Side-chain replacements in a nanobody modelled against a Providencia DUF4180 protein

The target is a DUF4180 domain-containing protein from Providencia.

Target sequence: MNYQIVTINESPTLIFQNLPTQINDLLNLVMDASLTEGIKTIALPVDELAPAFFTLSSGYAGELLQKLTNYAIHTLIIGDIEHVKKQSKPFNDFVLEANKGHSINFINML

Starting nanobody, numbered sequentially along the chain: EVQLVESGGGVVQPGGSLRLSCVASRITLSSSIMAWYRQTPGNQRDWLATIIGGDLTNYADSVKGRFTVSRDNAKNTVYLQMNSLRPEDTALYYCRDYDNDYWGQGTLVTVSS

Co-folded model of the target and the binder:
């Protein structure tokens, strides 16, 4: 299980890699790392997120993001999502609206 | 099939309050992404607030501090509590389910003296 600590936007951030596909395994990975390091800002690479995350009707994104935020974790989703945004108006609208807040942000690059 | 039914609209004086309800069928709201929008004649629907899962919320600047979105999963219902209403809040109010890209029929709110 792999993460590294990098400063992003003046905050120490856990950048994850080799993400498990199953949502509970991903949540356990993130929670264990956050508790161990005392860091509440995480970054999840777009290229490693399960495809279900990008299919809003799967419920994956809503469940993952709500649970992370319940543990006071600020979640960055990192990478190019333009293709997904063009294919799904509700996903595009969700990204724009999430980025107006400070719990979940989609950014192209660190 | 998913249905979203808004209710609670009506006529209220400036400074008043209303609570809108959006009852959903055939979806599990605990993990869904839901939002409230409003629309005036001849304009696009304006986003007001989003709720993700049980209590993760974001608000448009125009309503922040006056409107509160919440959800009751046992009732499969999303609420919009609107306080300190102004004449410019007059609109048709919609709820939206992002997961299935569905909209309700709308409920009319009129703020006038």

All structures and binding effects described here are computed by a prediction model, and none is measured at the bench.

The first variant replaces I with L at position 52, in CDR2, where the isoleucine rests on target G62 and F94. This is predicted to weaken binding greatly, and the model cannot place the nanobody reliably. The two residues are equal in size, so the likely issue is shape: isoleucine branches closer to the backbone and may fit this surface better.

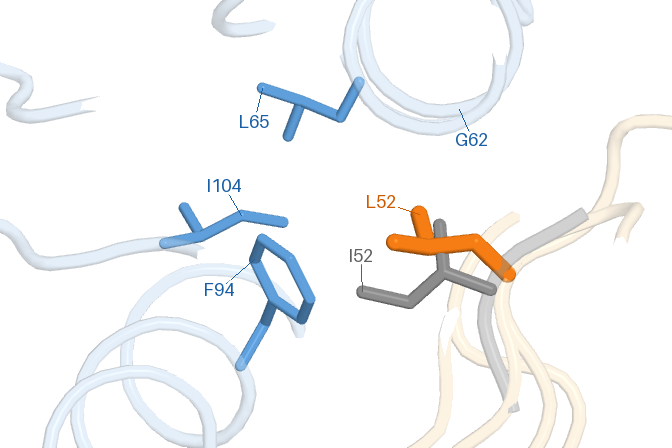
I to L at position 52 near target G62, L65, F94 and I104, with the old side chain gray, the new one orange and target residues blue. Throughout, dashed lines are the polar contacts of just the one model drawn; only those that persist from model to model count as bonds in the text.

The starting design is next given N to Y at position 58 and R to K at position 96. Binder N58 hydrogen-bonds to the backbone of target E97, while R96, in CDR3, lies against target D93 and forms a salt bridge with it. The pair is predicted to be very harmful, leaving no dependable model of the complex. Tyrosine lacks the short amide, and lysine keeps the charge but has less reach. Either could be responsible.

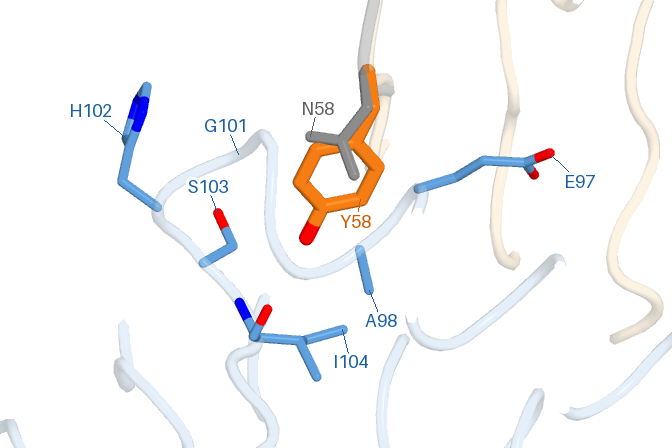
N to Y at position 58, overlaid on the earlier pose, near target E97, A98 and G101.

In CDR3, D to N at position 99 alters a residue that lies against target L56. The replacement is predicted to strengthen binding. N99 keeps that contact and adds a hydrogen bond to the backbone of target L56. A plausible reason is that the amide can donate a hydrogen bond, which aspartate normally cannot, and brings no charge up against the leucine. This variant becomes the template, the best design so far and the basis for subsequent replacements.

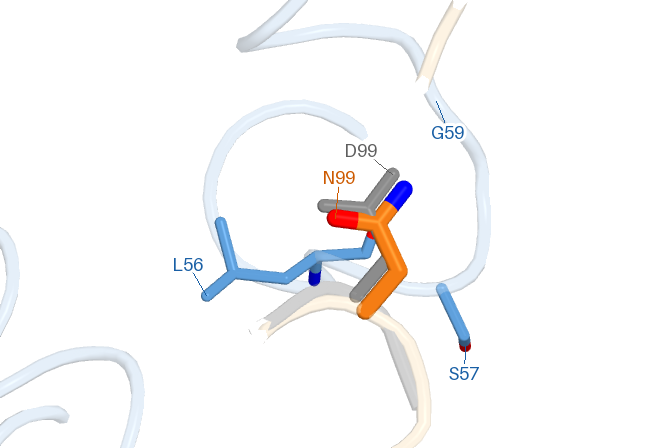
D to N at position 99 near target L56, S57 and G59.

The same site then receives N to W at position 99, removing the amide that bonds to and touches target L56. Tryptophan is predicted to destabilize the complex severely, and the binding mode becomes uncertain. Its large ring probably cannot reproduce the backbone bond and may crowd the site. N99 stays.

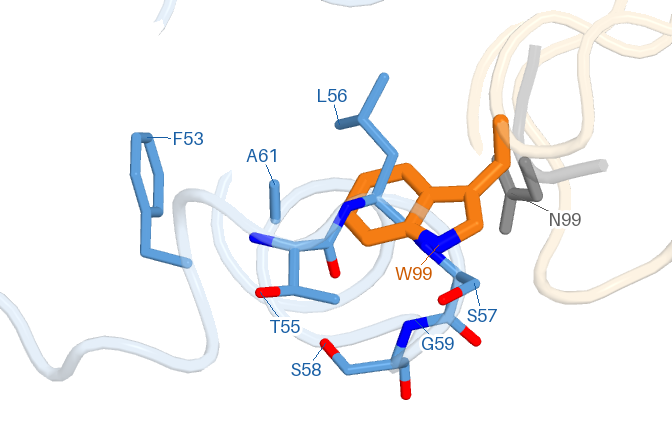
N to W at position 99, overlaid on the earlier pose, near target L56, S57 and G59.

Two adjacent CDR2 residues change together, D to S at position 55 and L to F at position 56. In the template, binder D55 hydrogen-bonds to target Q66, and binder L56 touches target T69. The combination is predicted to boost binding greatly. S55 bonds to the backbone of Q66 and sits against T69 and N70. F56 contacts target T69, F94, S103 and I104, and binder T50 now also touches F94. The ring appears to fill a partly nonpolar hollow while serine lets the loop settle close, though their contributions are not separated. Both replacements enter the template.

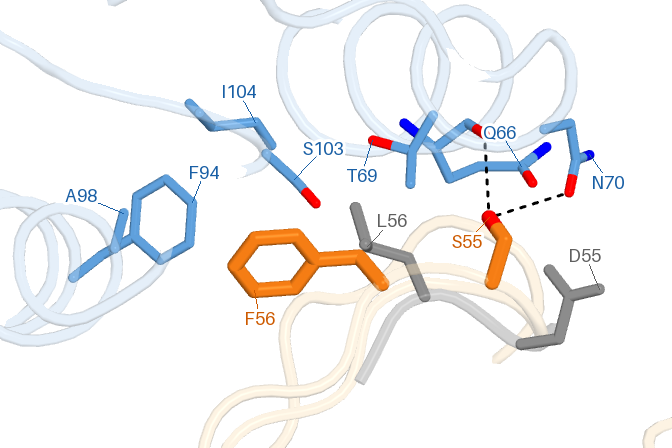
D to S at position 55 and L to F at position 56 near target Q66, T69, N70, F94 and I104.

Another variant combines S to M at position 31 with Y to F at position 98. Binder S31, in CDR1, only grazes target G59, G62 and E63. Binder Y98 lies against target P90, D93, F94 and E97 and hydrogen-bonds to E97. Together they are predicted to diminish binding sharply, with no trustworthy pose. Loss of the hydroxyl that bonds to E97 is an attractive explanation, but the longer methionine could also interfere.

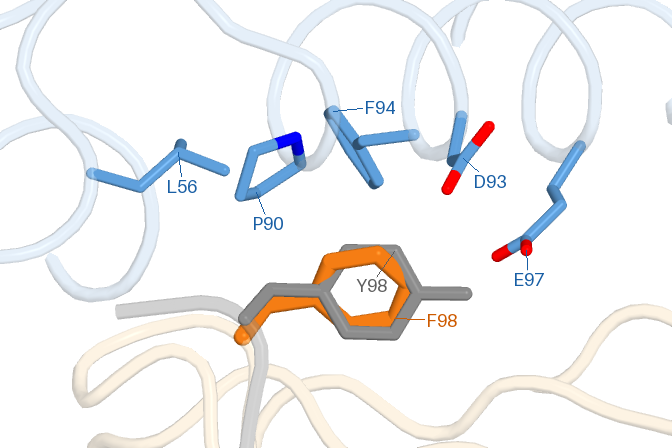
Y to F at position 98 near target P90, D93, F94 and E97.

N to F at position 58 is then paired with Y to R at position 98. Both original residues hydrogen-bond to target E97, N58 to its backbone, and Y98 also covers target P90, D93 and F94. This variant is predicted to weaken binding drastically, and the model settles on no clear arrangement. Phenylalanine has no side-chain donor, and arginine, although opposite in charge to D93 and E97, may be a poor substitute for the packing of a ring. The two effects cannot be told apart.

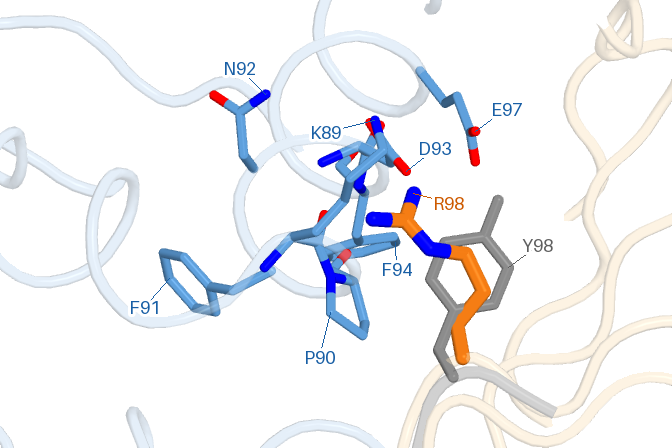
Y to R at position 98, overlaid on the earlier pose, near target P90, D93, F94 and E97.

The next replacements are T to K at position 50 and F to P at position 56. Binder T50 touches target F94 and hydrogen-bonds to E97, and F56 lies among target T69, F94, S103 and I104. The complex is predicted to be strongly destabilized, and its geometry is left unresolved. Lysine may be too long for the space threonine occupies, while proline removes the aromatic surface and constrains the loop.

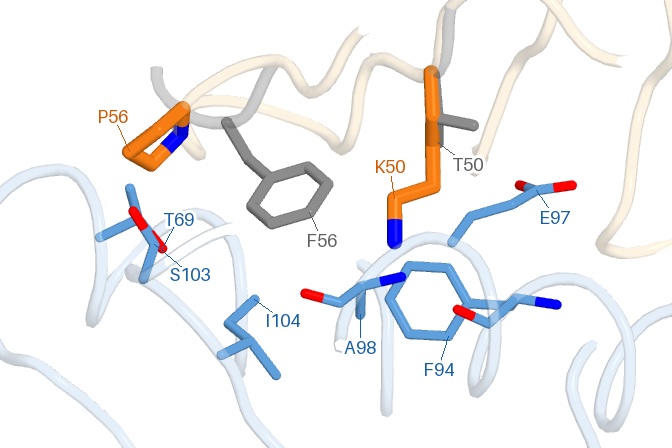
T to K at position 50 and F to P at position 56, overlaid on the earlier pose, near target T69, F94, E97 and I104.

On its own, S to T at position 31 adds a methyl group where serine brushes target G59, G62 and E63. It is predicted to be harmless, with binding essentially unchanged. T31 rests against E63, but this peripheral contact seems to add little. The template keeps serine.

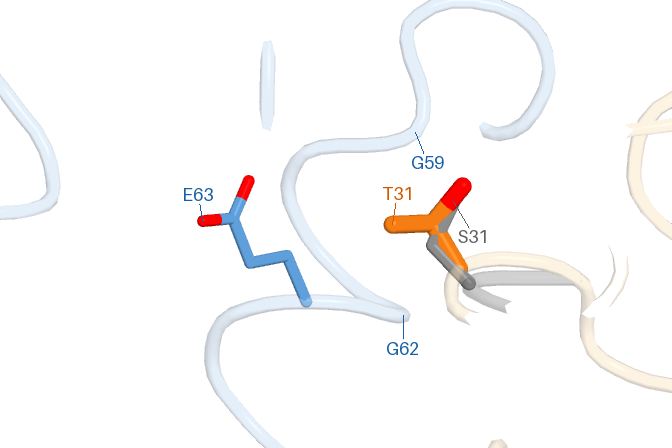
S to T at position 31 near target G59, G62 and E63.

S to T at position 31, at that same lightly touching site, is then combined with I to L at position 33, where isoleucine contacts target F94. This variant is predicted to diminish binding. T31 again touches E63, and L33 still reaches F94. Because the threonine alone is neutral, leucine is the probable cause. The contacts do not show why, though branching may matter here as at position 52.

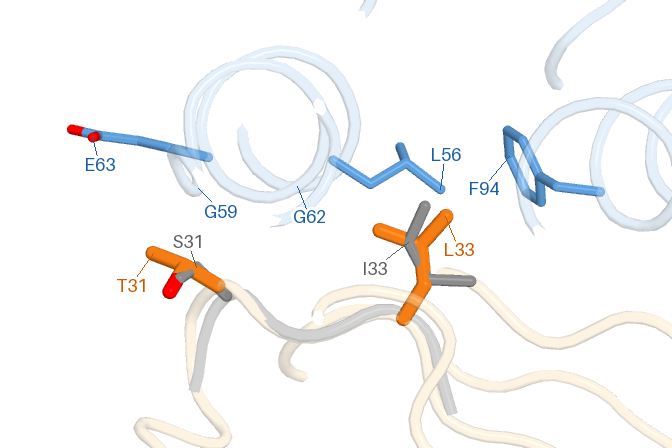
S to T at position 31 and I to L at position 33 near target G62, E63 and F94.

Back in CDR2, S to Y at position 55 accompanies F to I at position 56. Serine bonds to the backbone of target Q66 and touches T69 and N70, and phenylalanine spans target T69, F94, S103 and I104. The pair is predicted to be highly harmful to binding. Y55 retains only N70, and I56 lies against Q66 and T69, out of contact with F94, S103 and I104. The emptied hollow may explain the loss, although the bulky tyrosine may contribute.

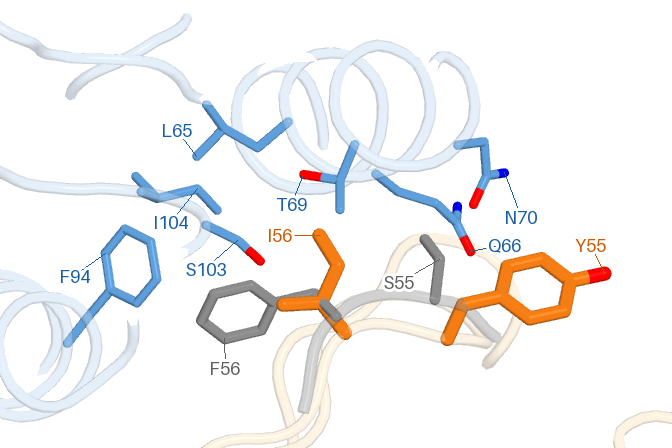
S to Y at position 55 and F to I at position 56 near target Q66, T69, N70, F94 and I104.

A single replacement, S to L at position 55, removes the hydroxyl from the residue that meets target Q66, T69 and N70. It is predicted to leave binding about the same. L55 touches only N70, so the bond to Q66 seems dispensable, or is offset by leucine's packing. This suggests, without proving it, that position 56 drives the earlier paired results. The template retains S55.

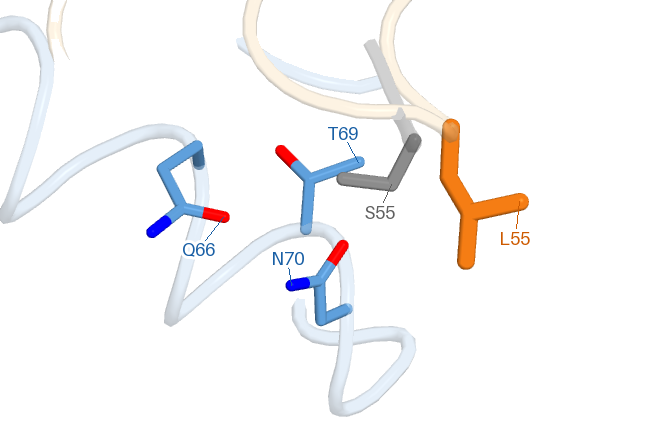
S to L at position 55 near target Q66, T69 and N70.

G to F at position 53 puts a ring where the binder's glycine makes only faint contact with target Q66. It is predicted to destabilize the complex greatly, and no credible pose emerges. There may be no room for the ring, or the loop may need a backbone conformation that glycine adopts most easily.

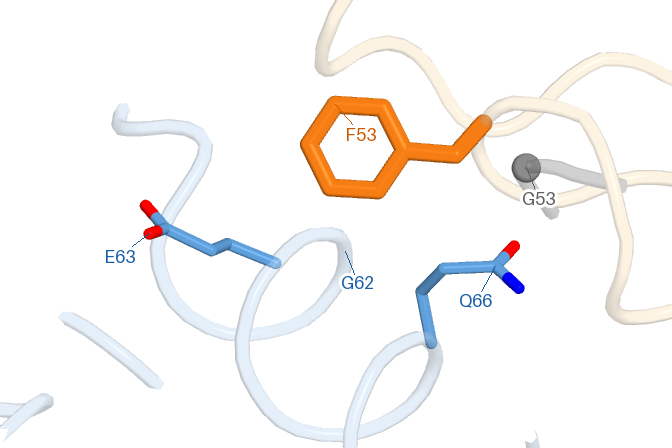
G to F at position 53 near target G62, E63 and Q66.

In CDR1, S to N at position 32 changes a residue with no persistent contact with the target. The replacement is predicted to be helpful to binding. N32 makes no lasting contact either, so the interface does not explain the gain, and an effect on loop shape is only a possibility. N32 is carried into the template.

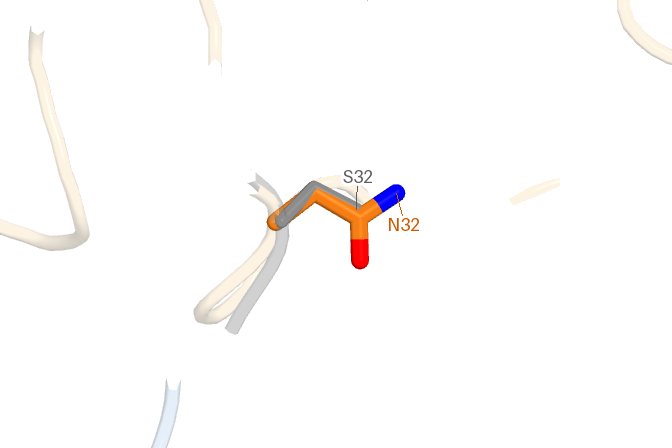
S to N at position 32, with no target residue close enough to be drawn.

This template receives I to A at position 52 and N to D at position 58. Binder I52 now contacts target G62, Q66 and F94, and N58 bonds to the backbone of target E97 and A98. Binding is predicted to weaken greatly, and the nanobody's placement becomes unreliable. Alanine gives up most of the packing surface, while aspartate loses the amide donor and brings negative charge near E97. Either might suffice.

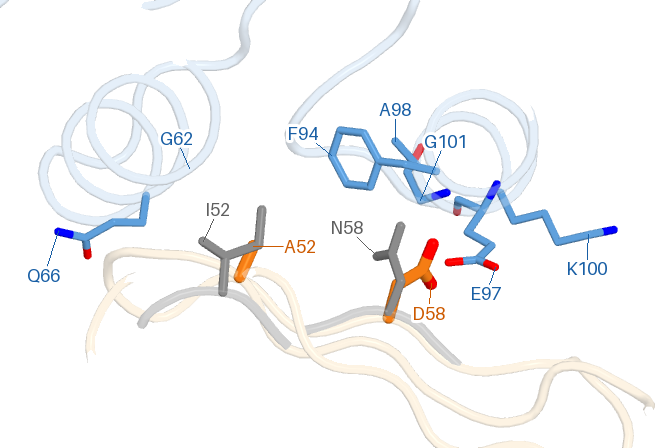
I to A at position 52 and N to D at position 58, overlaid on the earlier pose, near target G62, Q66, F94, E97 and A98.

F to L at position 56 is tested with D to S at position 101. Binder F56 touches target T69, F94, A98, S103 and I104, and D101, in CDR3, rests on target P90. The variant is predicted to diminish binding severely, with no well-defined complex. Returning to leucine probably underfills the hollow, but the starting design also has leucine there, so the loss of D101 may matter too.

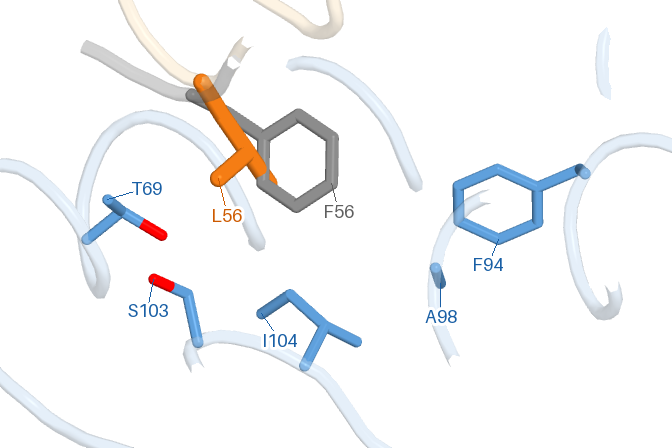
F to L at position 56 near target T69, F94, A98, S103 and I104.

A further variant carries I to V at position 33 and R to M at position 96. The isoleucine contacts target F94, and the arginine pairs with target D93. These replacements are predicted to be very harmful, and the model finds no convincing way to seat the nanobody. Methionine cannot form the salt bridge, and valine may fall short of F94. Their shares of the loss are unknown.

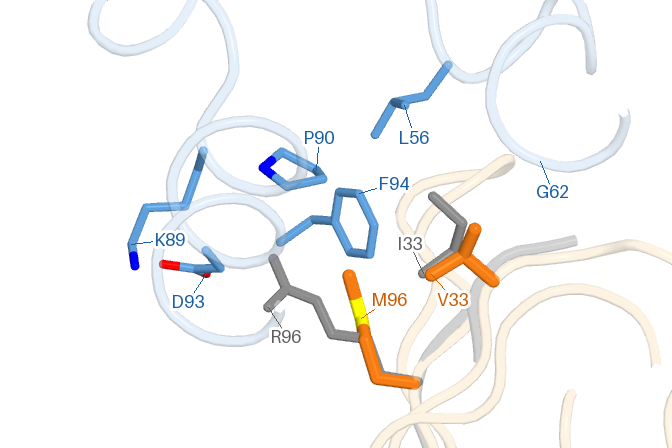
I to V at position 33 and R to M at position 96, overlaid on the earlier pose, near target D93 and F94.

T to R at position 50 lengthens the binder residue that touches target F94 and hydrogen-bonds to E97. Arginine is predicted to weaken binding sharply, again without a reliable pose. As with the lysine variant, a nearby glutamate does not ensure that a positive charge helps, probably because the site accommodates only a short side chain.

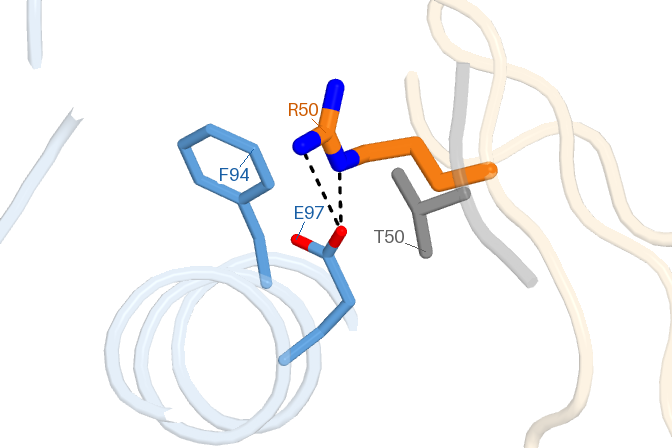
T to R at position 50 near target F94 and E97.

The best design overall is the template with N32, S55, F56 and N99. It is predicted to bind far more strongly than the starting nanobody, and its interface is modelled with confidence.

Final sequence: EVQLVESGGGVVQPGGSLRLSCVASRITLSSNIMAWYRQTPGNQRDWLATIIGGSFTNYADSVKGRFTVSRDNAKNTVYLQMNSLRPEDTALYYCRDYNNDYWGQGTLVTVSS

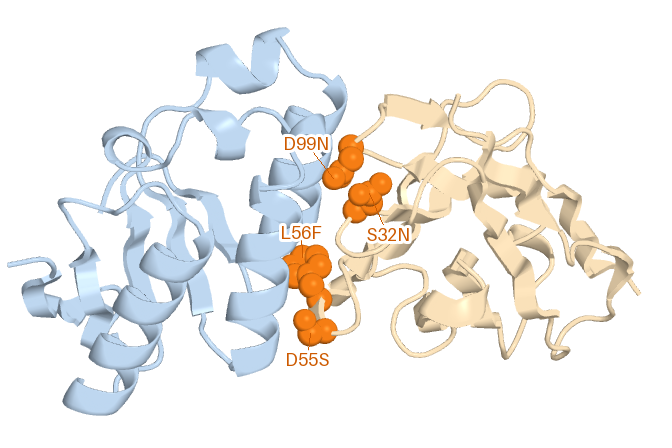
The whole final complex, with the target pale blue, the nanobody pale orange and the side chains that differ from the start as orange spheres.

The predictions favor a binder that surrounds target F94 with closely fitted side chains and supplies hydrogen bonds to target E97. Around F94, they favor isoleucine at binder positions 33 and 52, where even leucine is disfavored, and phenylalanine at 56, reaching toward target T69, A98, S103 and I104. E97 is met by binder T50 and Y98, by framework residues Y37 and W47, which are untested, and at its backbone by N58. Binder R96 pairs with target D93, and D101 rests on target P90. The evidence for keeping positions 58, 96, 98 and 101 comes only from paired replacements.

Against target L56, the predictions favor a small neutral amide at binder position 99 over aspartate or tryptophan. They also favor asparagine at 32, for reasons the contacts leave open. There is some latitude at position 31, for serine or threonine, and at 55, for serine or leucine. The changes they disfavor are long basic side chains at 50, bulky rings at 53 or 99, and, judging from paired replacements, smaller residues at 56 and any loss of the polar groups that meet target D93 and E97.